Designing a minibinder against a phage gp6-like head-tail connector protein

A valine at the very end of the target chain marked this site, offering a branched hydrophobic side chain beside exposed backbone. The target was a phage gp6-like head-tail connector protein of bacterial origin, and the binder was a three-helix protein of 78 residues. All structures and outcomes here were computed by structure prediction, and none was measured in an assay.

Target sequence: MAYATVEDLLHEMGMPAEDADEDTLQEKLDAAQDIIDRVTARAFEATADETRLIDCTPDMVNGRTLHIPYDLCQITTILNGDGVAVTADEYVTEPRLRTVSGGVSSLPAVRNAYPWYAITLKTSSGKAWTYDTDPEEAISITGRFAYSTTAPAAIKNACIRLADWLYQQRNDLRDRQESGVSEDGILLLMSDLPNDIQARLIPFVRV

Starting binder sequence: GLEDLLQKAREIFKIIRKVMSPEEAIPTARRIMAQMSFMMRRLAESGELSAEDFEEYKEFKEEYQEFRKELQEEMEEQ

In the starting model, the binder's first helix lay against target M190, N195, Q198, A199, I202 and the tail from V205 to that terminal valine, V207. Its second helix ran past target P203, the tail and Y114 toward Y117, H67, D59 and N62. Each variant was made from the best design so far, the incumbent, and compared with it. All replacements were in the binder.

The first variant combined L5R, Q35A and F38R. L5 had rested on target V207, Q35 had hydrogen-bonded to the backbone of V205 and V207, and F38 had lain against H67 and Y117. The predicted consequence for complex formation was a loss. R5 added a hydrogen bond to the V207 backbone, but A35 hardly reached the tail and R38 kept only Y117. Alanine has no side-chain amide to pair with backbone, which made Q35A a plausible cause, although it was not isolated.

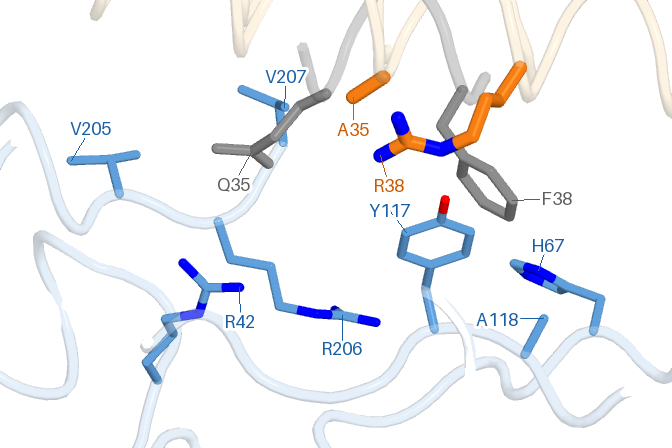
Q35A and F38R are shown near target H67, Y117 and V205 to V207, with old side chains gray, new ones orange and target residues blue. In every panel, a dashed line is a polar contact in that particular model; the discussion ignores those that don't recur across predictions.

T28I, A34D and Q35A came next. T28 had sat against target P203, A34 had grazed Y114, and Q35 had bonded to the tail. Relative to the incumbent, this variant was predicted to bind far worse. The model could not place it reliably, so there were no new contacts to read. Losing the glutamine may have mattered again, but so may the added bulk at 28 or the charge at 34.

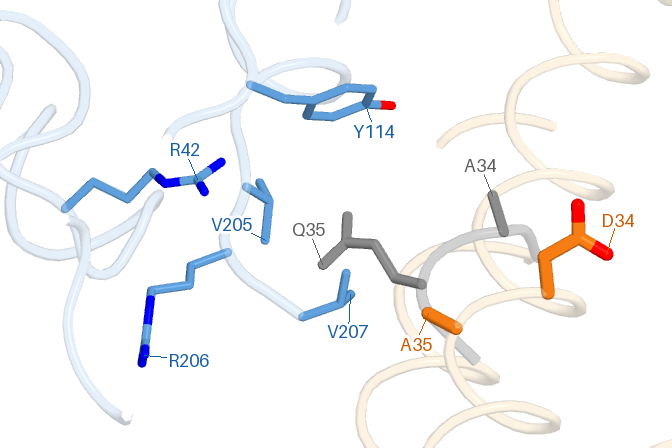
Q35A and A34D are shown with target Y114, V205 and V207.

I16A shortened a side chain that had packed against target I202. As a result, predicted affinity fell steeply. The alanine scarcely met I202, while binder T28 lost P203 and Q35 lost its bond to V205. The isoleucine apparently filled a hydrophobic space and helped seat the second helix as well.

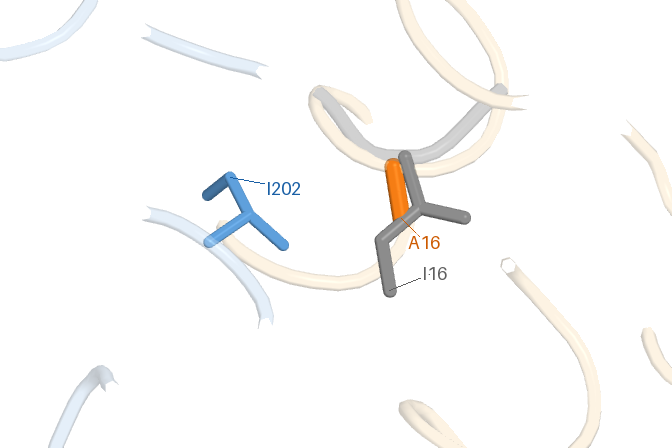
I16A is shown beside target I202.

E55D altered a third-helix residue with no persistent target contact. It made essentially no difference to predicted complex formation. The aspartate also stayed clear of the target, and keeping the same charge away from the interface presumably disturbed little.

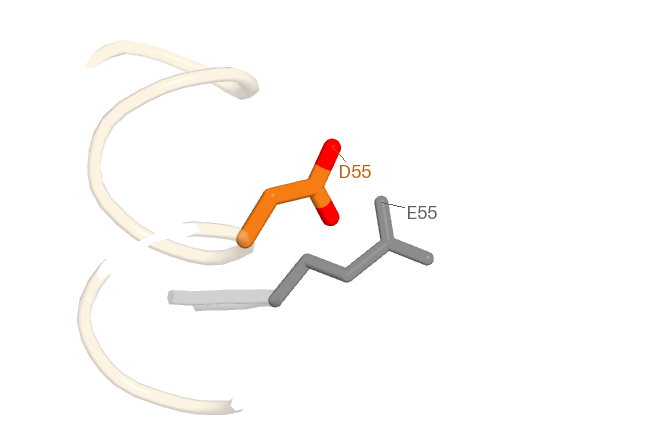
E55D is shown with no target residue near enough to draw.

Another variant joined K18H, T28Y and R42L. K18 had brushed target S191, N195 and Q198, T28 had touched P203, and binder R42 had lain on H67 while bonding to the D59 backbone. Against the incumbent, modelled binding was far worse, and no dependable pose emerged. Tyrosine may have been too large beside P203, and leucine could not supply arginine's hydrogen bond, but the effects could not be separated.

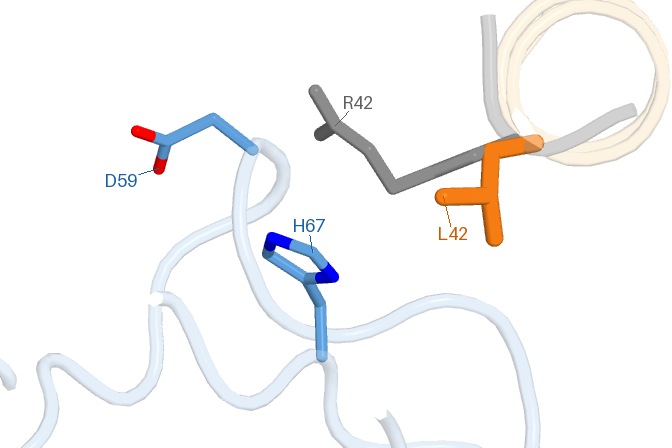
R42L is shown near target D59 and H67, with the variant laid onto the earlier design's pose.

K8L, K18T and F38H were tried together. K8 had bonded to the backbone of target R206 and leaned on V207, K18 had been peripheral, and F38 had covered H67 and Y117. With these replacements, expected affinity dropped sharply. The placement of the binder became uncertain. Removing the lysine amine that engaged the tail was one possible reason among several.

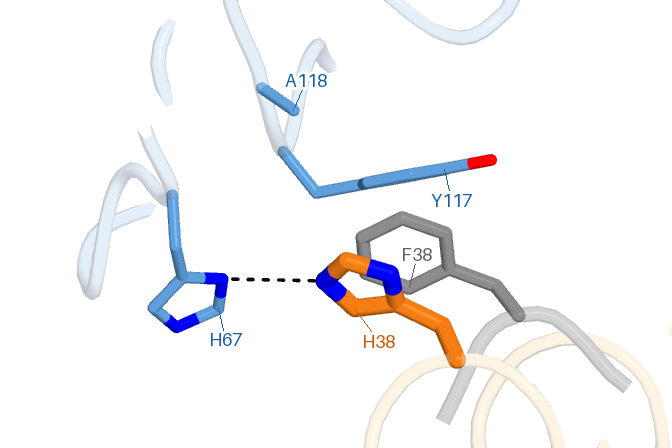
F38H is shown with target H67 and Y117.

K8D, I12F and V19L all altered the first helix. K8 had held the target's tail, I12 had contacted I202 and V205, and V19 had nestled against N195, Q198 and A199. The computed effect on complex formation was a large loss, again without a trustworthy pose. Aspartate would put negative charge near the target's terminal carboxylate, and the larger hydrophobic residues might crowd the helix, but neither idea was tested alone.

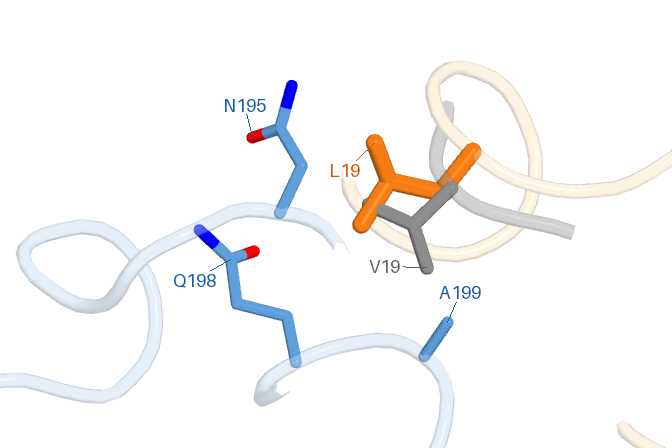
V19L is shown against target N195, Q198 and A199.

L5W enlarged the leucine resting on target V207. Relative to the incumbent, it was predicted to bind worse. Tryptophan still touched V207 and gained no new partner. The contacts did not explain the decline, though a bigger hydrophobic surface evidently brought no benefit here.

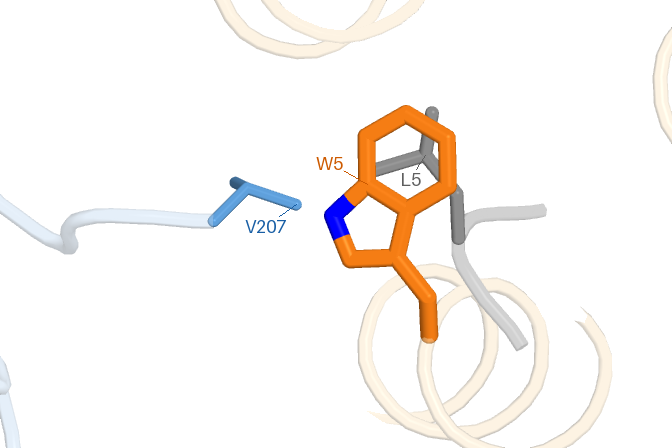
L5W is shown beside target V207.

V19L returned with M20I and R30T. V19 had faced target N195, Q198 and A199, M20 had reached from a loop to I202 and P203, and R30 had no lasting target contact. Predicted affinity decreased greatly as a result, and the model settled on no convincing arrangement. V19L had now appeared twice with this outcome, suggesting limited room, although the swap of flexible methionine for branched isoleucine could also have been responsible.

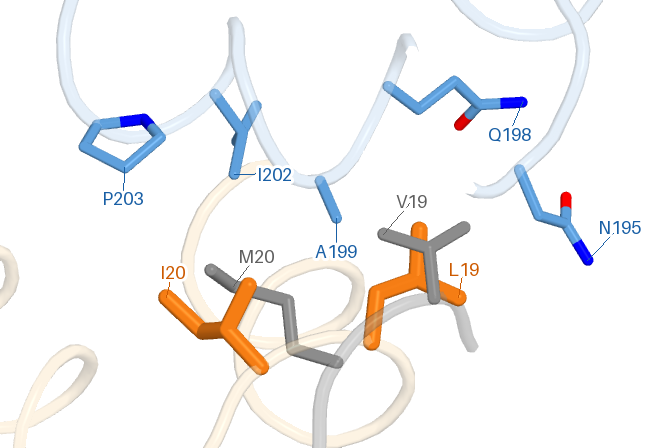
V19L and M20I are shown with target N195, Q198, A199, I202 and P203.

L5R was then combined with I15M and E45H. L5 had touched target V207, I15 had lain on M190 and I202, and E45 had hydrogen-bonded to N62. The predicted consequence for complex formation was a gain, and this variant became the incumbent. R5, M15 and H45 retained V207, M190 and N62 respectively. Binder M20 picked up A199, while positions 12 and 15 slipped off I202. Arginine might suit the terminal carboxylate, and histidine removed a negative charge near target D59, but no single replacement could be credited. L5R had also belonged to a losing variant, showing how little a combination says about its parts.

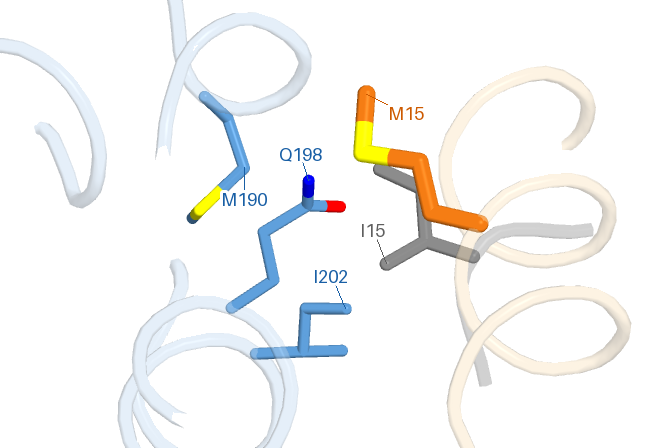
I15M is shown with target M190, Q198 and I202.

T28I was next made alone, at a threonine that now contacted target I202 and P203. Compared with the new incumbent, it was expected to bind far worse. Isoleucine only skimmed P203, and binder V19 lost Q198, M20 lost I202, and Q35 lost its bond to V205. Such scattered losses suggested that a larger residue here displaced the binder, consistent with the earlier variants carrying isoleucine or tyrosine at 28.

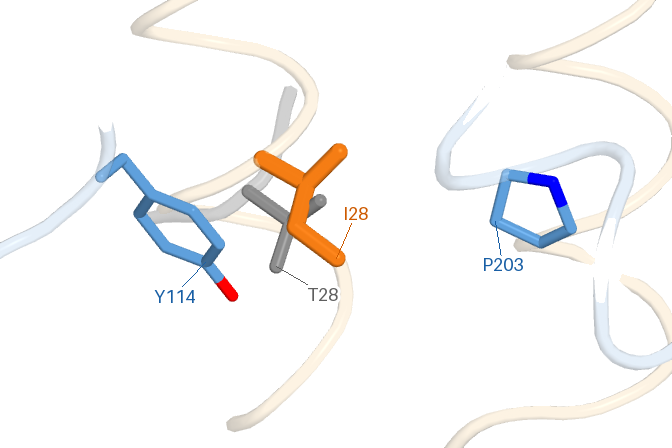
T28I is shown near target Y114 and P203, with the old binder laid onto the new pose.

R31Y, R42K and E48W formed another variant. In the incumbent, R31 had bonded to target Y147 and the P203 backbone, binder R42 had lain on H67, and E48 had sat near the similarly charged D59. After these replacements, computed affinity decreased. Y31 instead bonded to the target's own R42 and packed against A109 and Y114, K42 kept H67, and W48 found no stable partner. The tyrosine's new contacts may not have compensated for the arginine's, though its share of the loss was unknown.

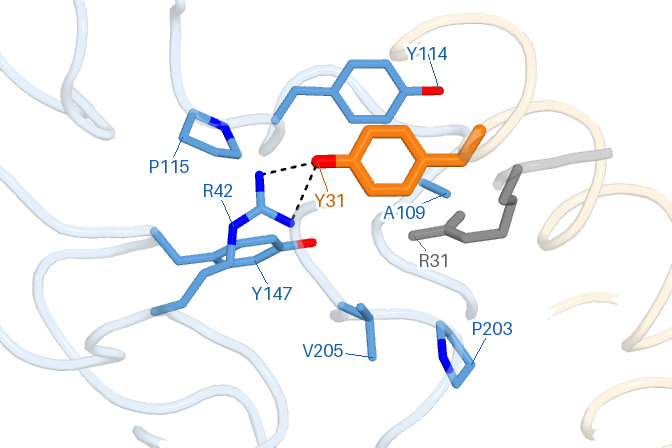
R31Y is shown among target R42, A109, Y114, Y147 and P203.

I16V, R31Q and I32Y were introduced together. I16 had packed against target I202, R31 had bonded to Y147 and P203, and I32 had touched V207. The modelled effect on complex formation was a heavy loss. V16 hardly reached I202, and Q31 kept only the P203 bond. Y32 bonded to the backbone of I202 and V205, but binder Q35 lost its bonds to the tail. Tyrosine may have displaced the glutamine, while the shortened residue at 16 echoed I16A.

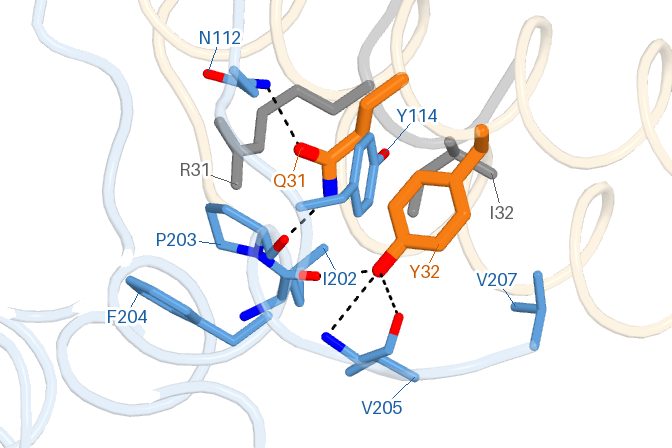
I32Y and R31Q are shown with target Y114, I202, P203, V205 and V207.

I12L rearranged a side chain that lay against target V205. Relative to the incumbent, it was predicted to bind better, and it was carried forward. Leucine touched the same valine, and the distant bond from binder H45 to N62 disappeared, so the contacts did not account for the gain. Leucine's stronger preference for helices, or a better fit at equal size, may have helped.

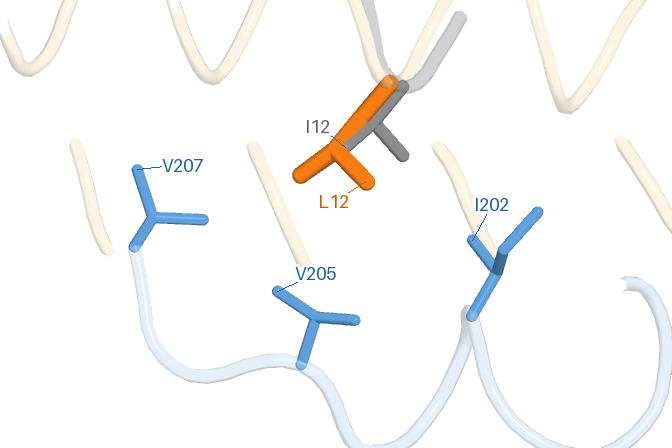
I12L is shown with target I202, V205 and V207.

E48R reversed the charge of the loop glutamate near target D59. Predicted affinity held about level, and the incumbent stayed. Arginine formed a salt bridge with D59, and binder R42 regained its bond to that residue's backbone. Water competes strongly for charges at an interface edge, which may explain why the attractive pairing earned so little.

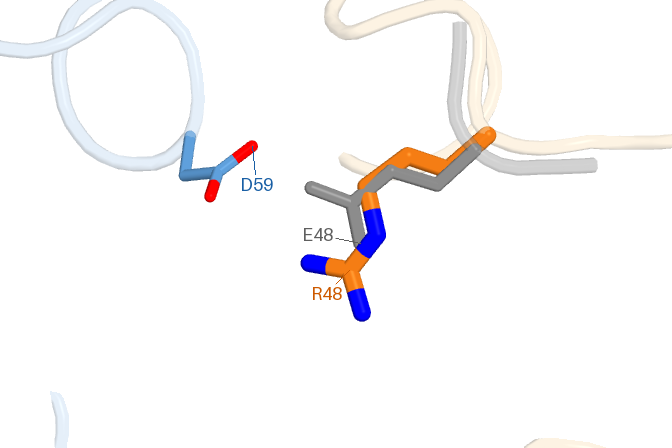
E48R is shown beside target D59.

K69Q removed a charge from a third-helix position that made no regular contact with the target. The computed consequence for complex formation was negligible. Glutamine likewise remained outside the interface, which probably explained the indifference.

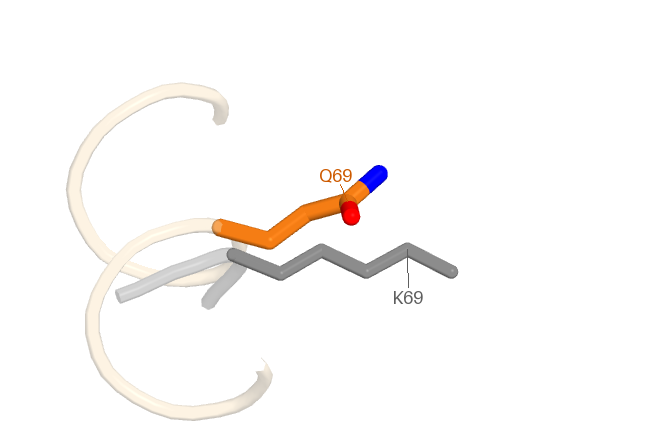
K69Q is shown with no target residue within drawing range.

E3L, F38R and E48R were then combined. E3 had no sustained target contact, F38 had covered target H67 and Y117, and E48 still faced D59. Relative to the incumbent, the variant was predicted to bind better, and it took over. L3 remained off the target, R38 lay on Y117, and R48 formed the D59 salt bridge. Binder S46 gained P58, while R5 lost a bond to the V207 backbone seen in the incumbent. Arginine can stack favorably on a tyrosine ring, but F38R was never isolated and had earlier been part of a losing variant. Since E48R alone had been neutral, the gain presumably needed at least one of its companions.

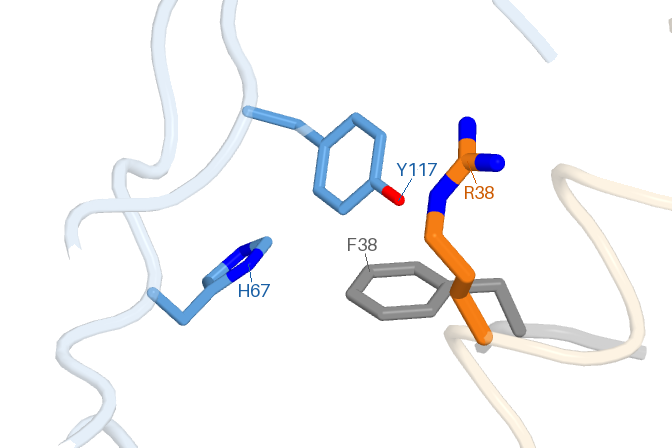
F38R is shown with target H67 and Y117.

That variant was the best overall, carrying E3L, L5R, I12L, I15M, F38R, E45H and E48R. Its interface was modelled with confidence, and it was predicted to bind far better than the starting design.

Final binder sequence: GLLDRLQKARELFKMIRKVMSPEEAIPTARRIMAQMSRMMRRLAHSGRLSAEDFEEYKEFKEEYQEFRKELQEEMEEQ

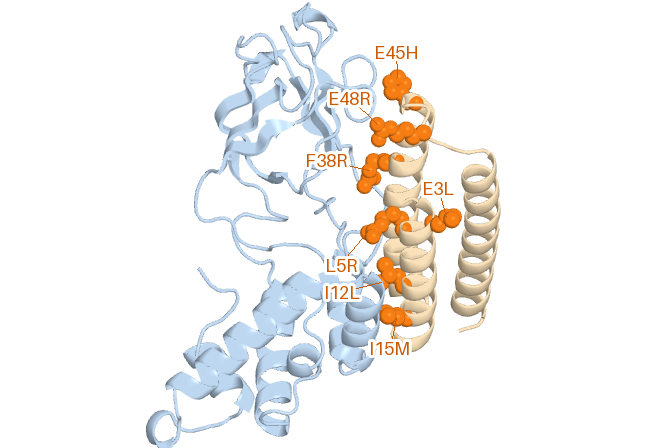
The whole final complex is shown with the target pale blue, the binder pale orange and the side chains that differ from the start as orange spheres.

The predictions favored a close hydrophobic fit around target I202, P203 and V205. On the binder this meant a full-length isoleucine at 16, a small threonine at 28 and leucine at 12, the positions best supported by single replacements. M15, V19, M20 and I32 completed that surface. The target's exposed backbone appeared to want hydrogen-bonding side chains, supplied by binder K8 at R206, Q35 at V205 and V207, and R31 at P203, although that evidence came from combinations.

Toward the edges, the favored design placed binder R5 by target V207, R38 on Y117, R42 on H67, H45 by N62 and R48 by D59, with none shown to improve predicted binding alone. The third-helix positions tried made little difference. The predictions argued against shrinking position 16, enlarging 28 or putting tryptophan at 5 and, less directly, against adding bulk at 19 or 32 or removing the polar side chains that held the target's tail.